# Mutating a minibinder against a Pseudomonas OmpA-like domain

The target was an OmpA-like domain-containing protein from Pseudomonas, and the binder a 63-residue miniprotein.

Target sequence: MAGAVVGTLICYAQDGDQDGDGVFDRRDRCPDTPPNTPVRHNGCPLPTYPDQAPEPAVEAAEPVRVELDVKFDYDKSVVKEESKADIKAVADFMSQYPQTTTTVEGHTDSNGSDAYNQGLSERRANAVRDVLVNQYGVAGDRVSSVGYGESRPVADNNTDEGRAVNRRVEASVEAQPAP

Starting binder: QYSFYDIFKGKSKEEAKKLAKEMFEEYKKKGEYAMAMNLAGYMEDNYGIDDFDYEPYKPYVLQ

Here is the predicted structure of the unmutated complex.
């Protein structure tokens, strides 16, 4: 029984040489090989190594990001001093990546009317934006603010603990480092 | 309804305060307590004006 052809078996041919590589066409498995190219016995090009190793392709760096989640006390829009460090980290990231922009998103728990909570969420977002812009020097046109009122909970509004999580401002900034 | 930013842009602090007092009284008259409280918050945040006593209206809004 004829054995299986294994991998890169090289066949020899002496008939016709269509591409001028020294292997005749009827037995040439790679008839399109340019002339004067070193080949295996089957007419296929040998692997070539450049005289100088090609520079490795620069691998694209993964994006980097920073996220912000600032908590607020019930019915307050005051940025607590303990939150300032997290806000500064966002400002420093945006200074390092000057092309970035962000939207600061304000949220409330479900206590209170929809109309009131829309305004409160806007004030919370604006308070964080003001810290970024006025205290830490981020250009104002790089920071937008928006309030969502109570419409985007992330925790259970039926518990005190869940409501405290929902009383928040979120932001996210993502940048692509240079290759 | 127009945003407070649109209503108050271009006004001095004193013009804004005068207009806000009129608006606050109108909200109270109409029973629009959520808007009265939002106006008070806006004036404190943007002008440092805390003259608007909304504590009596919290039970209508924050229950």

The site comprised a helical face of the target (A115, Y116, G119, L120, E122, R123, N126) and neighboring loops (Y74 to V78, N111 to S113). All structures and binding outcomes here were computed, not measured. The best design at each stage served as the reference, beginning with the starting binder.

## A34M+Y42W+K58Y

Taken together, A34M+Y42W+K58Y appeared to strongly disfavor predicted binding. Binder A34, in helix 3, had sat against target A115 and Y116, while binder Y42 and K58 only grazed target R123 and D75, respectively. No reliable complex emerged. Methionine may have been too long for the alanine's space, but the other mutations also added bulk.

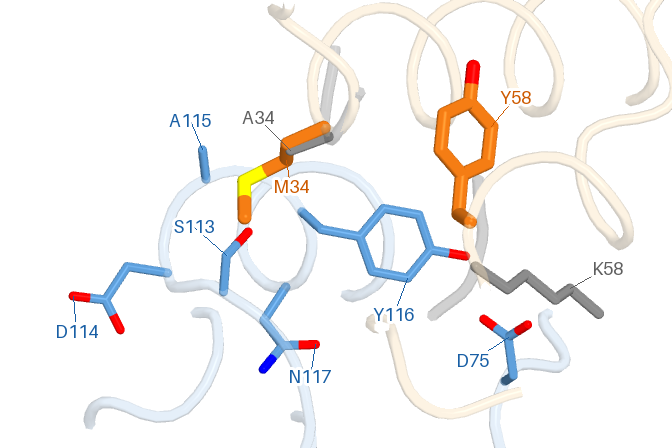
A34M and K58Y overlaid on the earlier pose near target D75, A115 and Y116, with old side chains gray, new ones orange and target residues blue. Only one of the repeated predictions is pictured each time, with dashes for its possible hydrogen bonds; the text goes by what most predictions agree on, which may be fewer bonds.

## A34L+L62A

The A34L+L62A variant was expected to bind far more weakly than the reference. Binder A34 and L62, the latter in the C-terminal loop, had both rested on target Y116. Leucine could have crowded that ring while alanine withdrew hydrophobic cover from it, though the placement was too uncertain to tell.

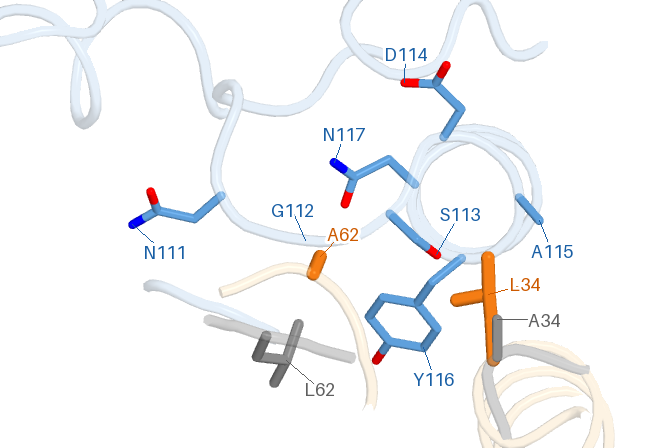
A34L and L62A overlaid on the earlier pose near target G112, A115 and Y116.

## F4I+E44R

Under F4I+E44R, the modeled interaction was favored, and this variant became the reference. Binder position 4, in helix 1, made no lasting contact before or after. In helix 3, the previously unengaged E44 became an arginine close to target R123, ordinarily a repulsive arrangement. Binder Y5 newly leaned on target N126, but the contacts did not clearly explain the gain.

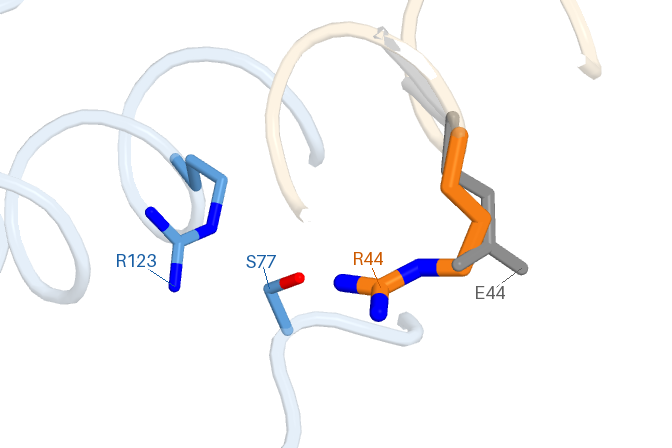
E44R near target S77 and R123.

## Y5L+M37E

Prediction placed Y5L+M37E far below the reference. Binder Y5 had touched target N126, and M37, in helix 3, had lain against target Y116. The variant found no dependable pose. Replacing methionine with glutamate plausibly put a charge where the aromatic ring needed a nonpolar neighbor, although Y5L may have contributed.

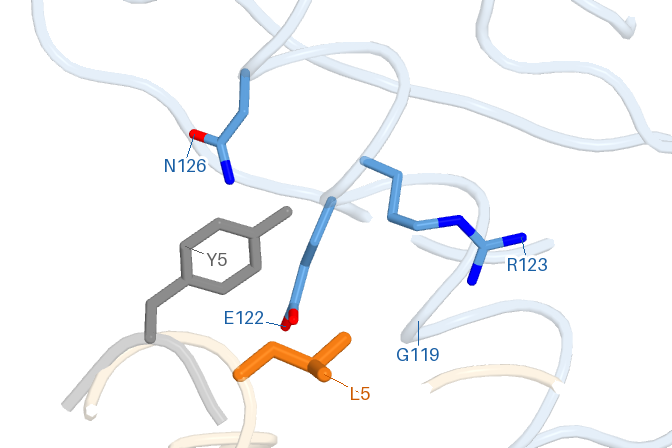
Y5L near target E122, R123 and N126.

## I7L+N38D+V61I

Within the binder, I7L+N38D+V61I sharply decreased predicted affinity and left the docking uncertain. Binder I7 had no steady contact, but N38, in helix 3, had hydrogen-bonded to target R123 and the backbone of A115 and Y116. Aspartate lacks the amide donor that backbone carbonyls need, which may have mattered. Binder V61, in helix 4, had touched target Y116 and shared a backbone hydrogen bond with S113, an arrangement isoleucine might have strained.

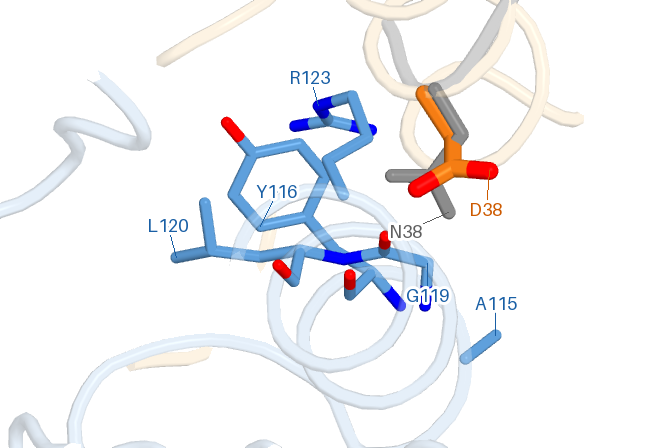
N38D overlaid on the earlier pose near target A115, Y116 and R123.

## N38W+V61W

As a pair, N38W+V61W appeared to weigh heavily against binding in the model. Binder N38 had fitted against target Y116 and G119, where glycine lets a partner approach the helix backbone closely, and V61 had also met Y116. No trustworthy complex formed, probably because the indoles were too large for such close quarters.

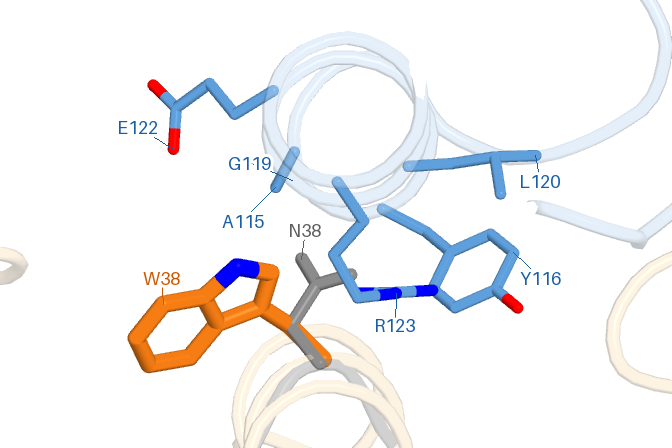
N38W overlaid on the earlier pose near target Y116, G119 and R123.

## Y5H+D45N

One would expect much weaker binding from Y5H+D45N than from the reference. Binder Y5 had contacted target N126, and D45, in helix 3, had hydrogen-bonded to target S77. Neither contact could be followed in the poorly defined complex. Asparagine can still hydrogen-bond, so losing the negative charge near target R123 was one possible cause, and the smaller ring at position 5 another.

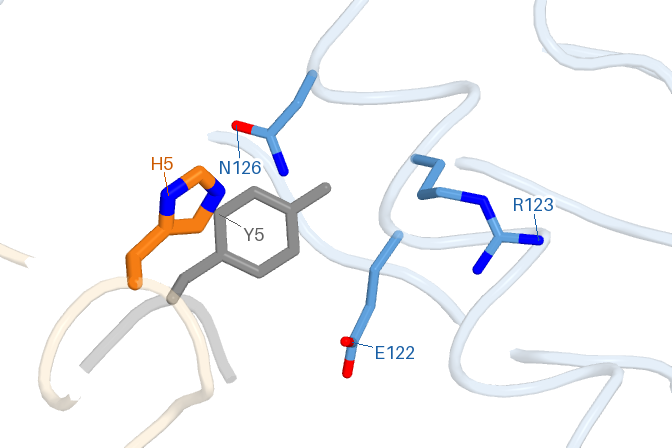
Y5H overlaid on the earlier pose near target E122, R123 and N126.

## A34G+D45E

With A34G+D45E, the predicted interaction was strongly disfavored. Binder E45 kept the hydrogen bond to target S77 and added a salt bridge to R123, which binder Y5 now also touched. G34, however, merely brushed target S113 and Y116, losing alanine's fit against A115 and Y116. The missing methyl group and glycine's poor helix propensity may have outweighed the new contacts.

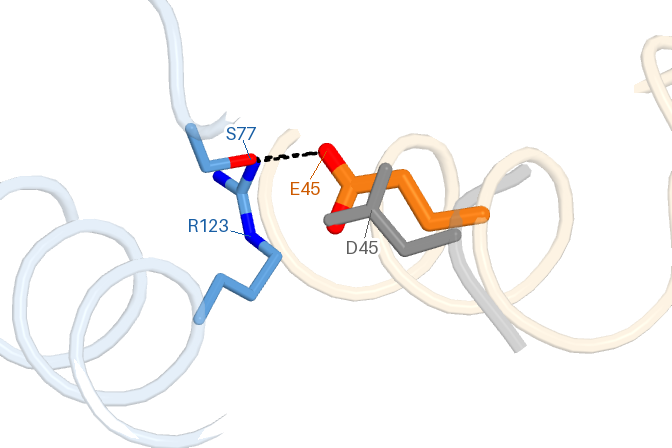
D45E near target S77 and R123.

## P56K+L62Q

Modeling ranked P56K+L62Q above the reference, and both mutations were carried forward. Binder position 56, in helix 4, stayed out of steady contact, and Q62 gave up leucine's contact with target Y116 to skim Y74 and G112. Elsewhere, binder N38 traded a backbone hydrogen bond with target A115 for one with L120, and binder R44 reached target K76 and hydrogen-bonded to the D75 backbone. The gain may have come from this reseating, perhaps eased by removing a helical proline.

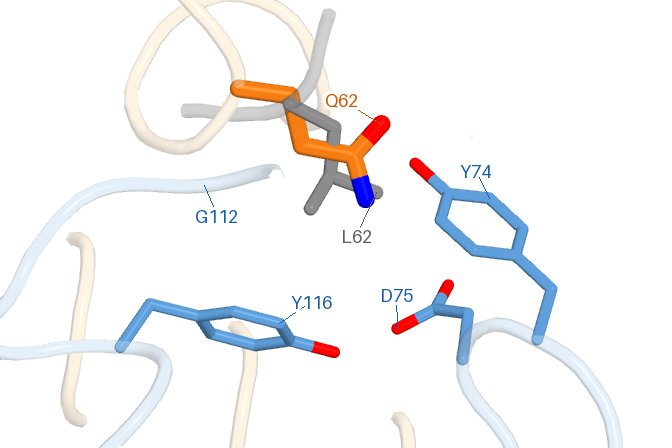
L62Q near target Y74, G112 and Y116.

## M37K+G41Q+Q62I

The M37K+G41Q+Q62I change greatly lowered computed affinity, with no convincing docked arrangement. Binder M37 had covered target Y116, G41 in helix 3 had lain just within reach of target R123, and Q62 had made only glancing contacts. Lysine brought a charge to the Y116 patch, and glutamine filled space that glycine had left open. Either could have been costly.

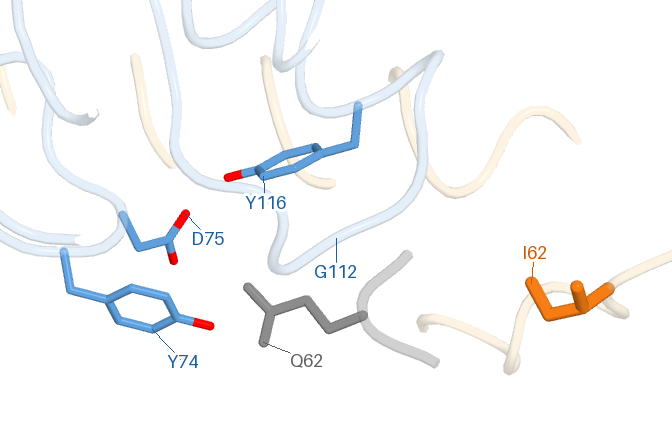
Q62I overlaid on the earlier pose near target Y74, G112 and Y116.

## Y5R+G41N+Q62N

In combination, Y5R+G41N+Q62N appeared highly unfavorable for predicted binding. Binder Y5 had rested against target N126 and D130. Arginine might have paired with that aspartate, but no pose was secure enough to show it. Binder Q62 was shortened and G41 again gained a side chain, hinting that target R123 needed the room at position 41.

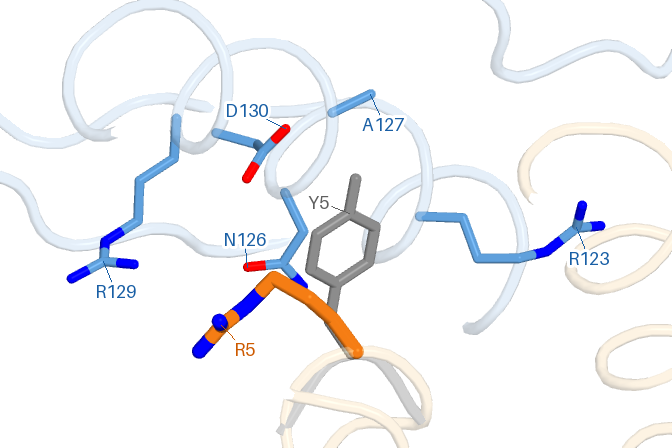
Y5R overlaid on the earlier pose near target R123, N126 and D130.

## Y5I+K9Y+Q62Y

The Y5I+K9Y+Q62Y variant was expected to bind more tightly, and it became the reference. Binder I5 met target E122 and N126, where tyrosine had met N126 and D130, while loop position 9 remained without steady contact. In place of glutamine's light touch, binder Y62 nestled against target Y74, D75, N111, G112 and Y116 and hydrogen-bonded to D75. A broad ring with a polar tip suited this partly aromatic, partly polar recess, making Q62Y the likeliest contributor.

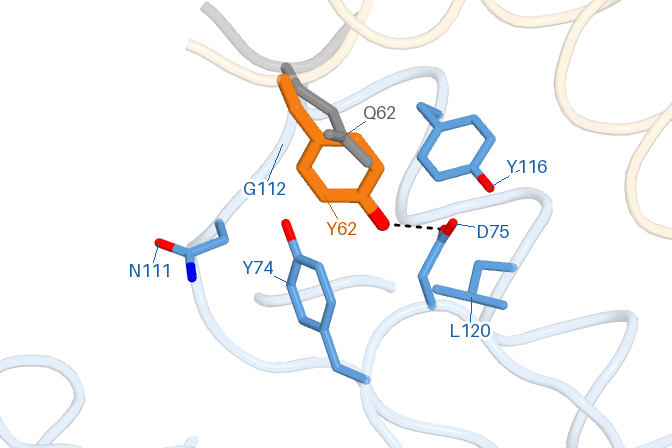
Q62Y among target Y74, D75, N111, G112 and Y116.

## I5Y+R44E+Y62L

Under I5Y+R44E+Y62L, which restored the starting residues at those positions, the computed interaction was much less favorable. Binder Y5 hydrogen-bonded to target N126 but did not reach E122, E44 lost arginine's hold on target D75 and K76, and L62 touched only target D75 and Y116, without the hydrogen bond. Binder N38 shifted from target L120 back to A115, Y42 left target R123, and D45 lost the target S77 backbone. Weaker attachment to the target's loops probably cost more than relieving the like-charge pairing gained.

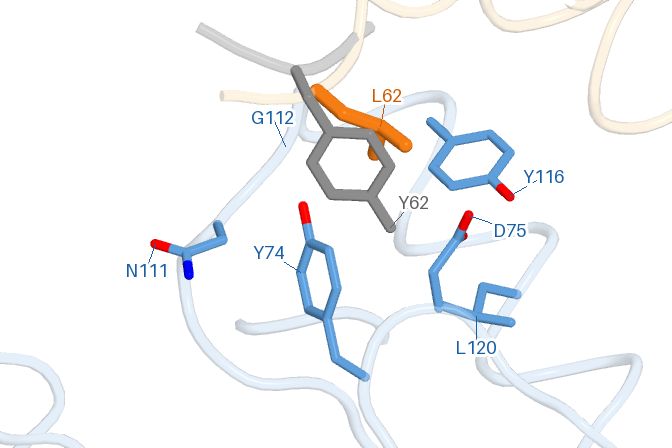
Y62L near target Y74, D75 and Y116.

## Y54F+V61G

Prediction put Y54F+V61G below the reference. Binder Y54, in helix 4, had hydrogen-bonded to target D75 and Y116, but phenylalanine, lacking the hydroxyl, made no lasting contact. Binder G61 lost valine's backbone bond to target S113 and only grazed G112, S113 and Y116. Binder Y62 also let go of target Y74 and D75, suggesting that these C-terminal contacts supported one another.

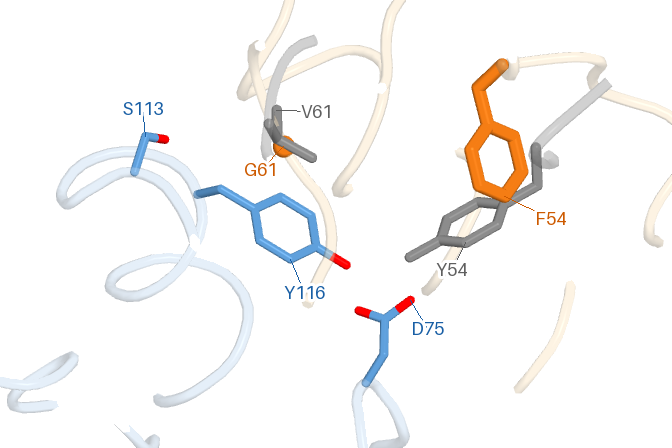
Y54F and V61G near target D75, S113 and Y116.

## A34Y+N38S+R44Q

Introducing A34Y+N38S+R44Q steeply reduced predicted affinity, and the binder had no settled position. Tyrosine was probably too big for binder A34's place against target A115 and Y116. Serine may have been too short to reproduce N38's bonds to target Y116, L120 and R123, and glutamine may not have matched R44's reach to target D75 and K76.

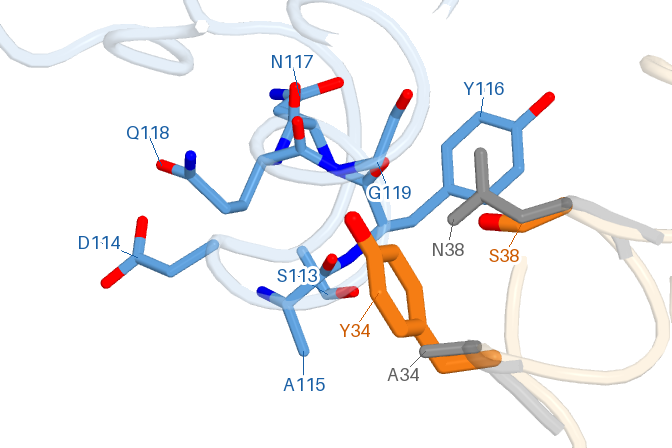
A34Y and N38S overlaid on the earlier pose near target A115, Y116 and G119.

## D45Y+V61L

Together, D45Y+V61L appeared to disfavor modeled binding severely, again without a credible pose. Binder D45 had hydrogen-bonded to target S77, touched V78 and formed a salt bridge with R123, a network that a bulky, neutral tyrosine was unlikely to preserve. Leucine may also have disturbed V61's close fit to target S113 and Y116.

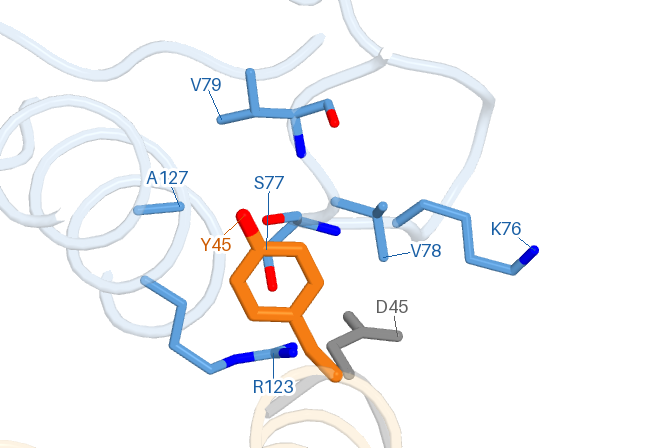
D45Y overlaid on the earlier pose near target S77, V78 and R123.

## The final design and what the target favored

The best design was the Y5I+K9Y+Q62Y variant, which carried F4I+Y5I+K9Y+E44R+P56K+L62Y relative to the start. It was predicted to bind far better than the starting binder, with a confidently modeled interface.

Final binder: QYSIIDIFYGKSKEEAKKLAKEMFEEYKKKGEYAMAMNLAGYMRDNYGIDDFDYEKYKPYVYQ

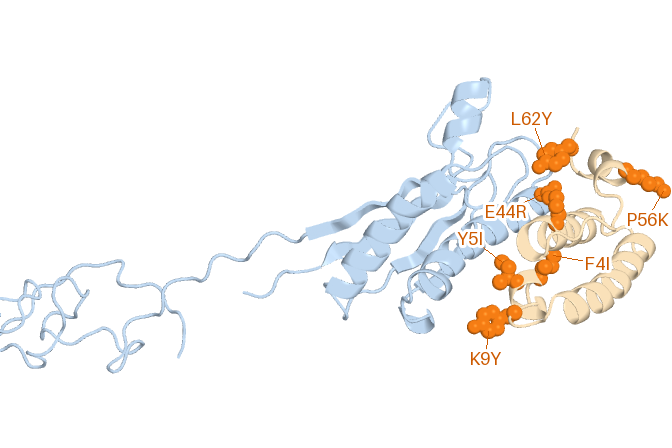
The whole final complex, with the target pale blue, the binder pale orange and side chains that differ from the start as orange spheres.

No mutation was tested alone, so preferences at individual positions remain inferences. Around target Y116, the predictions favored compact or nonpolar binder side chains: alanine at 34, methionine at 37 and valine at 61, with asparagine at 38 bonding to the target's helix backbone and R123. The target's loops were best served by binder tyrosines at 54 and 62, both hydrogen-bonded to D75, by arginine at 44 reaching the D75 backbone, and by aspartate at 45 linking S77 and R123. At the edge, binder isoleucine 5 fitted against target E122 and N126.

The predictions argued against charge at binder positions 37 and 38, against either enlarging 34 and 61 or reducing them to glycine, against any side chain at 41, and against losing the carboxylate at 45 or the tyrosine hydroxyls facing target D75.